Substitutions in a minibinder against a Drulisvirus IrrE N-terminal-like protein

The surface covered by the binder was largely helical, with hydrophobic side chains lying among charged and polar ones and a loop along one edge. It belonged to an IrrE N-terminal-like domain-containing protein from Drulisvirus. Every structure and binding outcome described here was computed, and none was measured.

Target sequence: MKAKHIKVTVPIYGTEMFITSEEEECTRLAKKHCGVRVGHEDYCANGMVVYANDTQIIWLPARASLRTIAHECTHIAMNMCHYKGMLIDTNNQEPFTYLMGYLVYEVERAHKRLNNDN

Starting sequence of the 67-residue binder: MKKLSKKEAKELVEEFLELVGAKDYTEETVDKIADEVMELSGKVSFADLVTAILRLMVKNGIKLEPQ

The predicted pose of the binder on its target:
Amino acid sequence: MKAKHIKVTVPIYGTEMFITSEEEECTRLAKKHCGVRVGHEDYCANGMVVYANDTQIIWLPARASLRTIAHECTHIAMNMCHYKGMLIDTNNQEPFTYLMGYLVYEVERAHKRLNNDN
Amino acid sequence: MKKLSKKEAKELVEEFLELVGAKDYTEETVDKIADEVMELSGKVSFADLVTAILRLMVKNGIKLEPQ
Repeated sequence: MKAKHIKVTVPIYGTEMFITSEEEECTRLAKKHCGVRVGHEDYCANGMVVYANDTQIIWLPARASLRTIAHECTHIAMNMCHYKGMLIDTNNQEPFTYLMGYLVYEVERAHKRLNNDN
Repeated sequence: MKKLSKKEAKELVEEFLELVGAKDYTEETVDKIADEVMELSGKVSFADLVTAILRLMVKNGIKLEPQ
């Protein structure tokens, strides 16, 4: 059975991240976990992040580029830092850079699995 | 990952600068970071390249501040 999304719990932070390439699944997850309505018009974008509290939903169509993945992961990382009260400044920027590396790795891997029958 | 052209590397650096709301940087700094990113591309994974870009931005005095 082909999975419609992949769920990743971000280590240490505990943030739940849902990764999907399907519009209907993103709409379902956004309503269920975030209480957010996503309309058909929102899917004209190259990718999208919907979030509430400590839950992040990322929609990346099969055509999504690596740039799009990095773009959306930056939103996730910033949302997480904001929600957790983590400071990003010149004296403590290393946690953000490592978080970004982790997110891009996991999201790219998940996107390939969702869209790769090879 | 495949090695990036200078143009592609510069575009990626500029995207991160915009996303983090960076200010008070010069085109010279962007160009320098892009050169290093281009050299690293093709040698590391994309995730590692992203980490490297952000560390290079910090090394060059760019603040990664949430807005």

Initially, the binder's first helix lay against target R67, A70, H71, T74, M78 and M100. Its third helix ran along the target from Q93 to Y105 and also reached L66 and A70, while its C-terminal tail met target T90, Q93 and F96. Each mutant was made from the best design so far and compared with it. All substitutions are in the binder.

1. Predicted binding after E15D and L64W improved greatly. In the first helix, the shorter D15 kept the salt bridge to target R67 and packed against it, but lost the hydrogen bond to H71. In the tail, W64 retained leucine's contacts with target Q93 and F96 and extended to D89 and T90, its backbone hydrogen bond moving from Q93 to T90. Binder Q67 also gained a backbone bond with target I88. A better anchored tail may explain the gain, although neither substitution was tested alone. Both were carried forward.

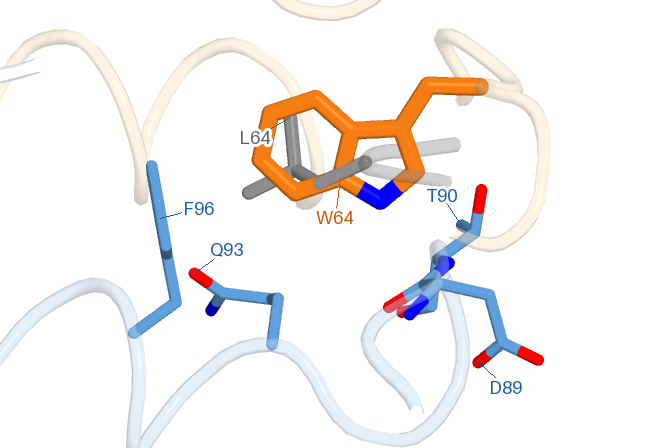
L64W beside target D89, T90, Q93 and F96, with the old binder laid onto the new pose (old side chain gray, new one orange, target residues blue). These views use one predicted model apiece and draw its polar contacts as dashes; a bond that most other predictions lack is treated as absent in the text.

2. The mutant carrying V50I and R55Y was predicted to be a much weaker binder. Both positions lay in the third helix. I50 added target A70 to valine's contacts with M100 and V104. Y55 still lay against target T97 but, being uncharged, could not keep arginine's salt bridge to E94, a plausible cause of the decline. The mutant was discarded.

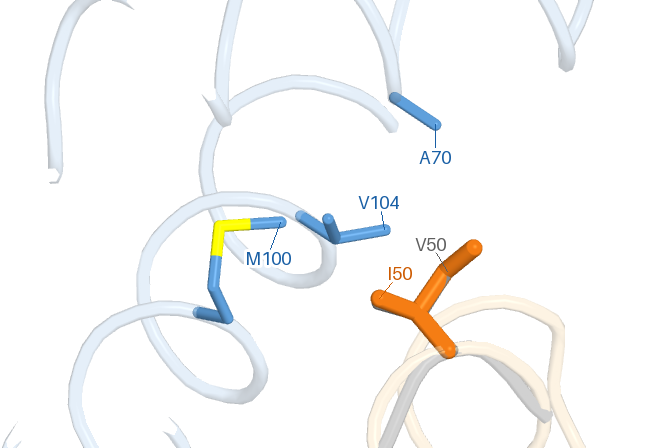
V50I with target A70, M100 and V104.

3. Together, L19H, R55I and W64S sharply decreased the predicted affinity, and were not kept. The complex could not be modelled reliably, so the new contacts were unknown. Previously, binder L19 had rested on target H71 and T74, R55 had paired with E94, and W64 had covered a patch too broad for serine to span. Any of these changes could have mattered.

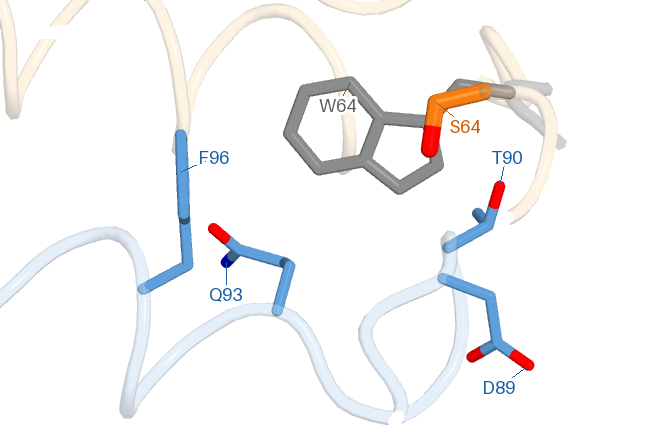
W64S near target D89, T90, Q93 and F96, with the mutant laid onto the earlier design's pose.

4. Set against the best design so far, the E11I, D15E and L54M mutant was far inferior in predicted binding. In the first helix, I11 touched target R67 but lacked glutamate's salt bridge, while E15 preserved its own. In the third, M54 met target F96, T97 and M100 just as leucine had. Poorer charge pairing may have contributed, as may the loss of the backbone bond from binder W64 to target T90. None was retained.

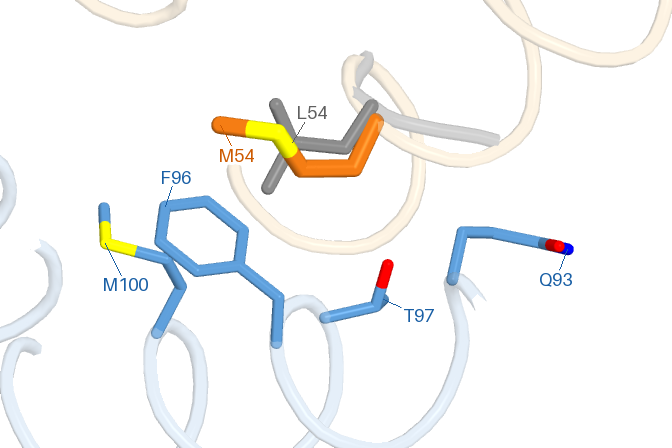
L54M among target Q93, F96, T97 and M100.

5. Modelled binding after L19W, W64Q and Q67I deteriorated severely, and the mutant was dropped. No dependable binding mode emerged. Tryptophan may have been too bulky for leucine's place against target H71 and T74, but the tail had also lost its aromatic ring and the glutamine that lay on target M78 and I88.

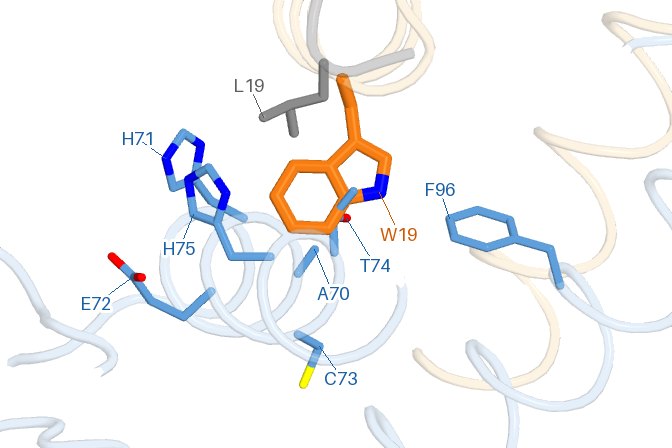
L19W near target H71, T74 and their neighbours, with the mutant laid onto the earlier design's pose.

6. With D15E, V50I and W64F, the design was expected to be a far weaker binder. E15 regained the hydrogen bond to target H71, and I50 again reached A70. F64 kept target Q93 and F96 but traded D89 and T90 for I88 and T97, while binder Q67 lost its backbone bond to target I88. The rearranged tail may have been costly, though the contacts did not single out a cause. The substitutions were set aside.

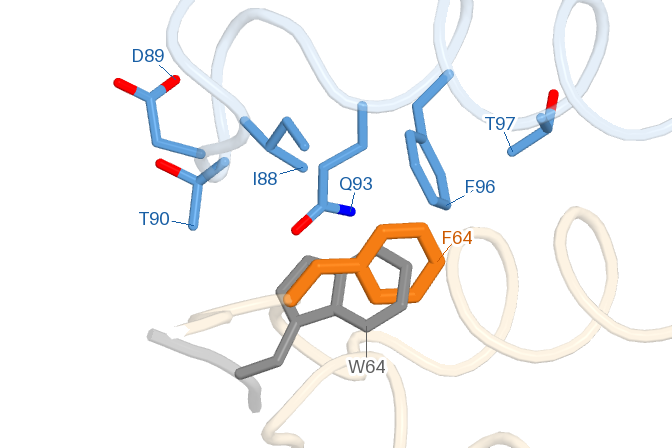
W64F with target I88, D89, T90, Q93, F96 and T97.

7. The A47G and I53L substitutions in the third helix decreased the predicted affinity and were not adopted. Alanine had fitted against target V104 and Y105, which glycine only grazed. Neither residue at position 53 touched the target consistently. Removing the methyl group plausibly cost both packing and helix stability, although an internal effect of L53 could not be excluded.

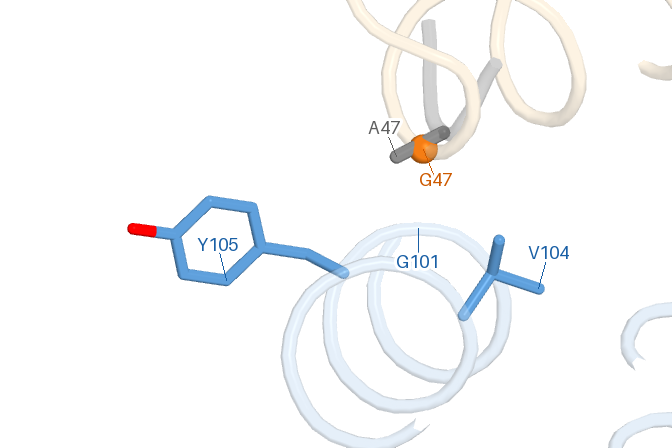
A47G opposite target G101, V104 and Y105.

8. The L12A, L19F and F46R mutant proved far inferior in computed binding and was abandoned. It gave no trustworthy pose. The substitutions shortened a side chain that had lain on target R67, enlarged the one facing H71 and T74, and put a charge where phenylalanine had covered the hydrophobic L66, A70 and V104. Their effects could not be separated.

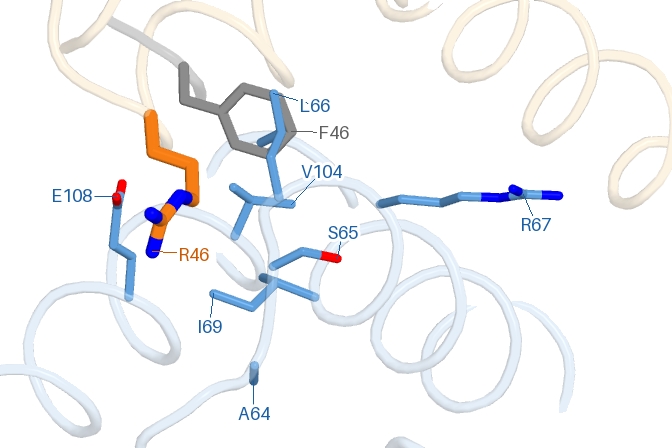
F46R near target L66, R67, V104 and E108.

9. Predicted binding after V58L and I62S worsened, so neither was kept. L58, in the third helix, met target Q93 as valine had, and loop position 62 only brushed T90 before and after. These contacts explained little, but binder L54 lost target F96 and W64 lost its backbone bond to T90, suggesting an indirect disturbance.

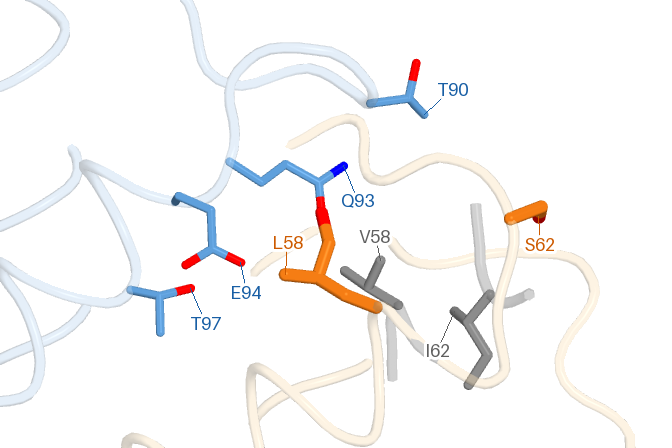
V58L and I62S beside target T90, Q93, E94 and T97.

10. The mutant bearing D15V and R55E was modelled as a much weaker binder and was rejected. V15 touched target R67 without a salt bridge, and the bridge from binder E11 disappeared too. E55 made only glancing contact with target T97 and Y98, and placed a negative charge where arginine had paired with E94. Charge complementarity was thus lost on both helices, the likely reason for the decline.

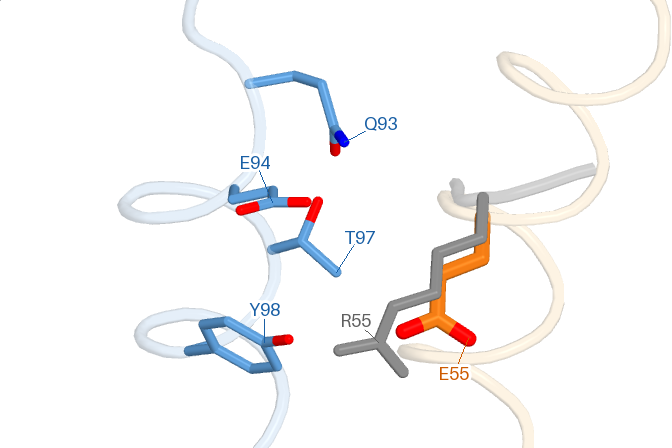
R55E with target Q93, E94, T97 and Y98.

11. Combining M1Y, W64T and Q67I lowered the expected affinity. Binder M1 had scarcely reached target L66, and Y1 made no lasting contact. T64 gave up tryptophan's broad patch and merely skimmed target I88. I67 kept target M78 and I88 and added F96, but lacked the backbone bond to I88. The extra hydrophobic contact apparently did not offset the losses, and the mutant went no further.

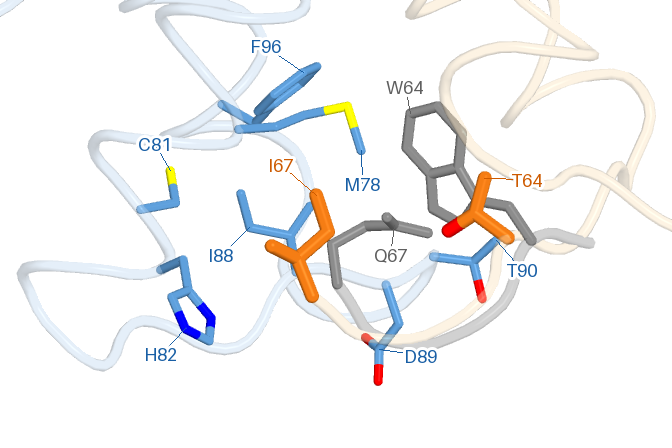
Q67I and W64T with target M78, C81, H82, I88, D89, T90 and F96.

12. The E11H, I62S and K63E mutant was inferior in predicted binding and was not retained. H11 lay against target R67 without glutamate's salt bridge. Loop positions 62 and 63 remained marginal to target T90, but binder Q67 lost target M78 and its backbone bond to I88. Either the missing charge pair or the loosened tail could have been responsible.

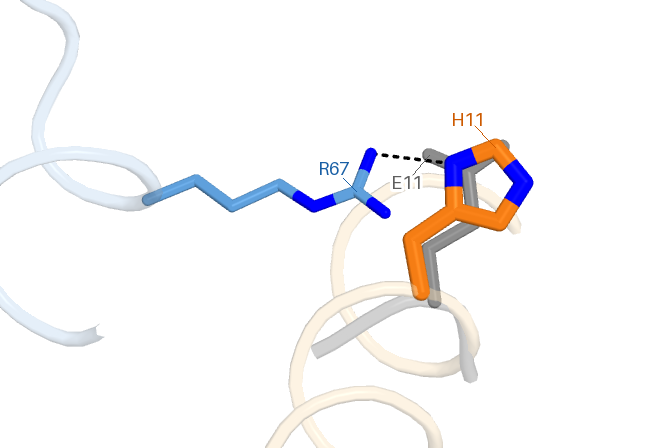
E11H beside target R67.

13. Computed binding after T51M, W64F and P66I improved. In the third helix, M51 reached beyond threonine's partner, target T97, to Y98 and G101. F64 covered less than tryptophan, but packed on target T90 and Q93 and bonded to the T90 backbone. Proline had touched only target D89, whereas I66 nestled among M78, C81, I88 and F96 and formed a backbone bond with I88, as binder Q67 had before. Isoleucine offers both a branched hydrophobic side chain and the amide hydrogen that proline lacks. Since W64F had also appeared in the poorer mutant 6, its effect may have depended on its partners. All three were carried forward.

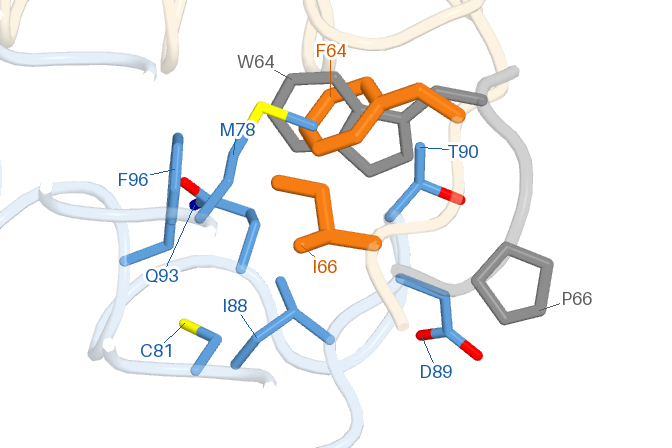
W64F and P66I with target M78, C81, I88, D89, T90, Q93 and F96.

14. The V20L and V50I mutant was predicted to be about as effective a binder as the best design so far, which stayed in place. L20, in the first helix, reached target F96 where valine had made no stable contact. I50 gained target A70, but binder F16 shifted from A70 to T74. Packing seemed to have been redistributed with little net benefit. The result also suggested that V50I alone did not explain mutants 2 and 6.

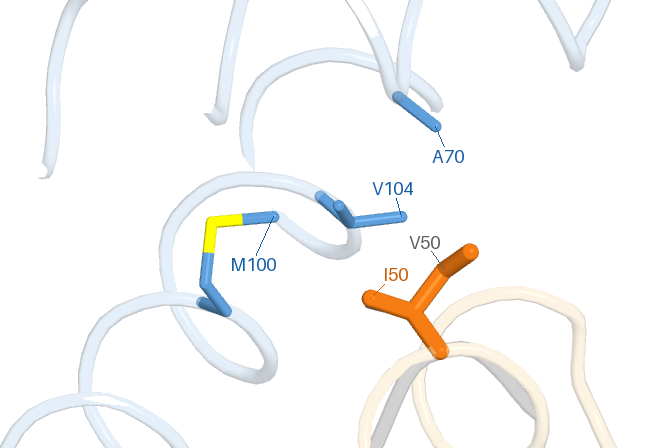
V50I against target A70, M100 and V104.

15. The E18S and K32A substitutions left the predicted affinity essentially unaltered and were not carried forward. These positions, in the first and second helices, made no persistent target contact before or after, which probably explained their tolerance. Binder D15 gained a hydrogen bond to target H71 without evident benefit.

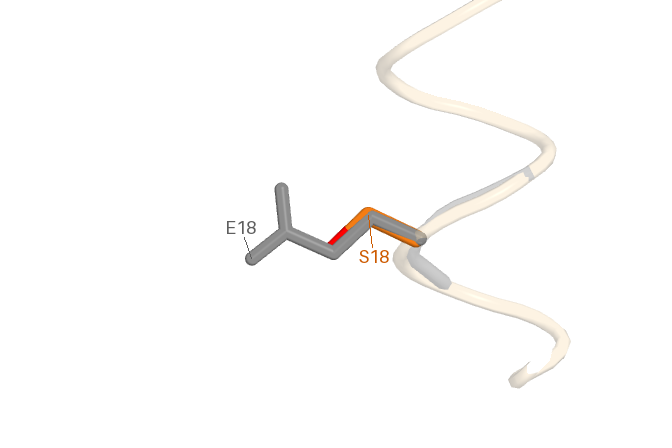
E18S, with no target residue close enough to be drawn.

16. Compared with the best design so far, the L12Y and F46K mutant was far inferior in modelled binding and was discarded. Y12 added target L66 and A70 to leucine's contact with R67. K46 kept target L66 and formed a salt bridge with E108, but left A70 and V104. The new charge pair probably could not replace the ring's hydrophobic packing, although Y12 may have shared responsibility.

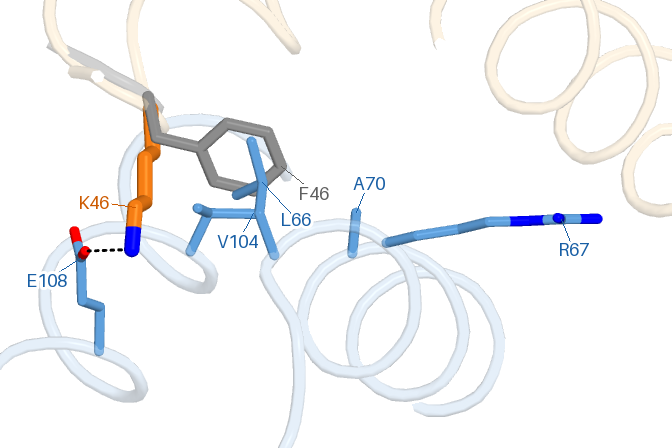
F46K with target L66, R67, A70, V104 and E108.

The best design overall was mutant 13, which differed from the start by E15D, T51M, L64F and P66I. It was predicted to bind far better than the starting design, through a confidently modelled interface.

Final sequence: MKKLSKKEAKELVEDFLELVGAKDYTEETVDKIADEVMELSGKVSFADLVMAILRLMVKNGIKFEIQ

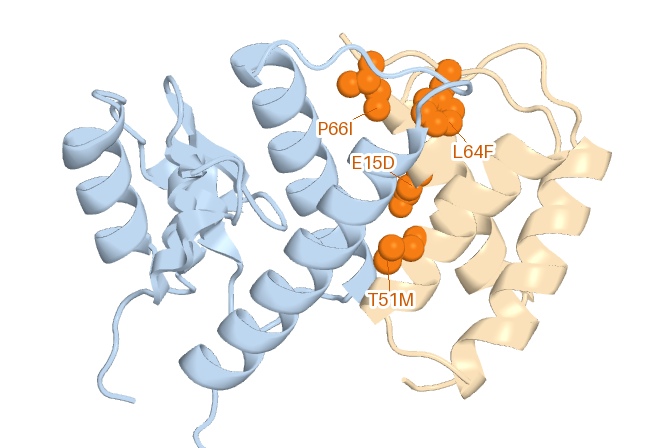
The final complex, with the target pale blue, the binder pale orange and side chains that differ from the start as orange spheres.

Because substitutions were always combined, the preferences at single positions remained inferences. The predictions favored a hydrophobic centre on the binder: F46 against target L66, A70 and V104, alanine at 47 against V104 and Y105, and F16, V50, M51 and L54 along the target surface around T97 and M100. Leucine was favored at 19, facing target H71 and T74. Complementary charges flanked this centre, with binder E11 and D15 pairing with target R67, and binder R55 with target E94. In the tail, the predictions favored an aromatic residue at 64 and isoleucine at 66, the latter lying among target M78, C81, I88 and F96, with backbone bonds to target T90 and I88. They argued against removing the salt bridges, and against a positive charge at binder position 46, a ring at 19, glycine at 47 or a polar residue such as serine, threonine or glutamine at 64.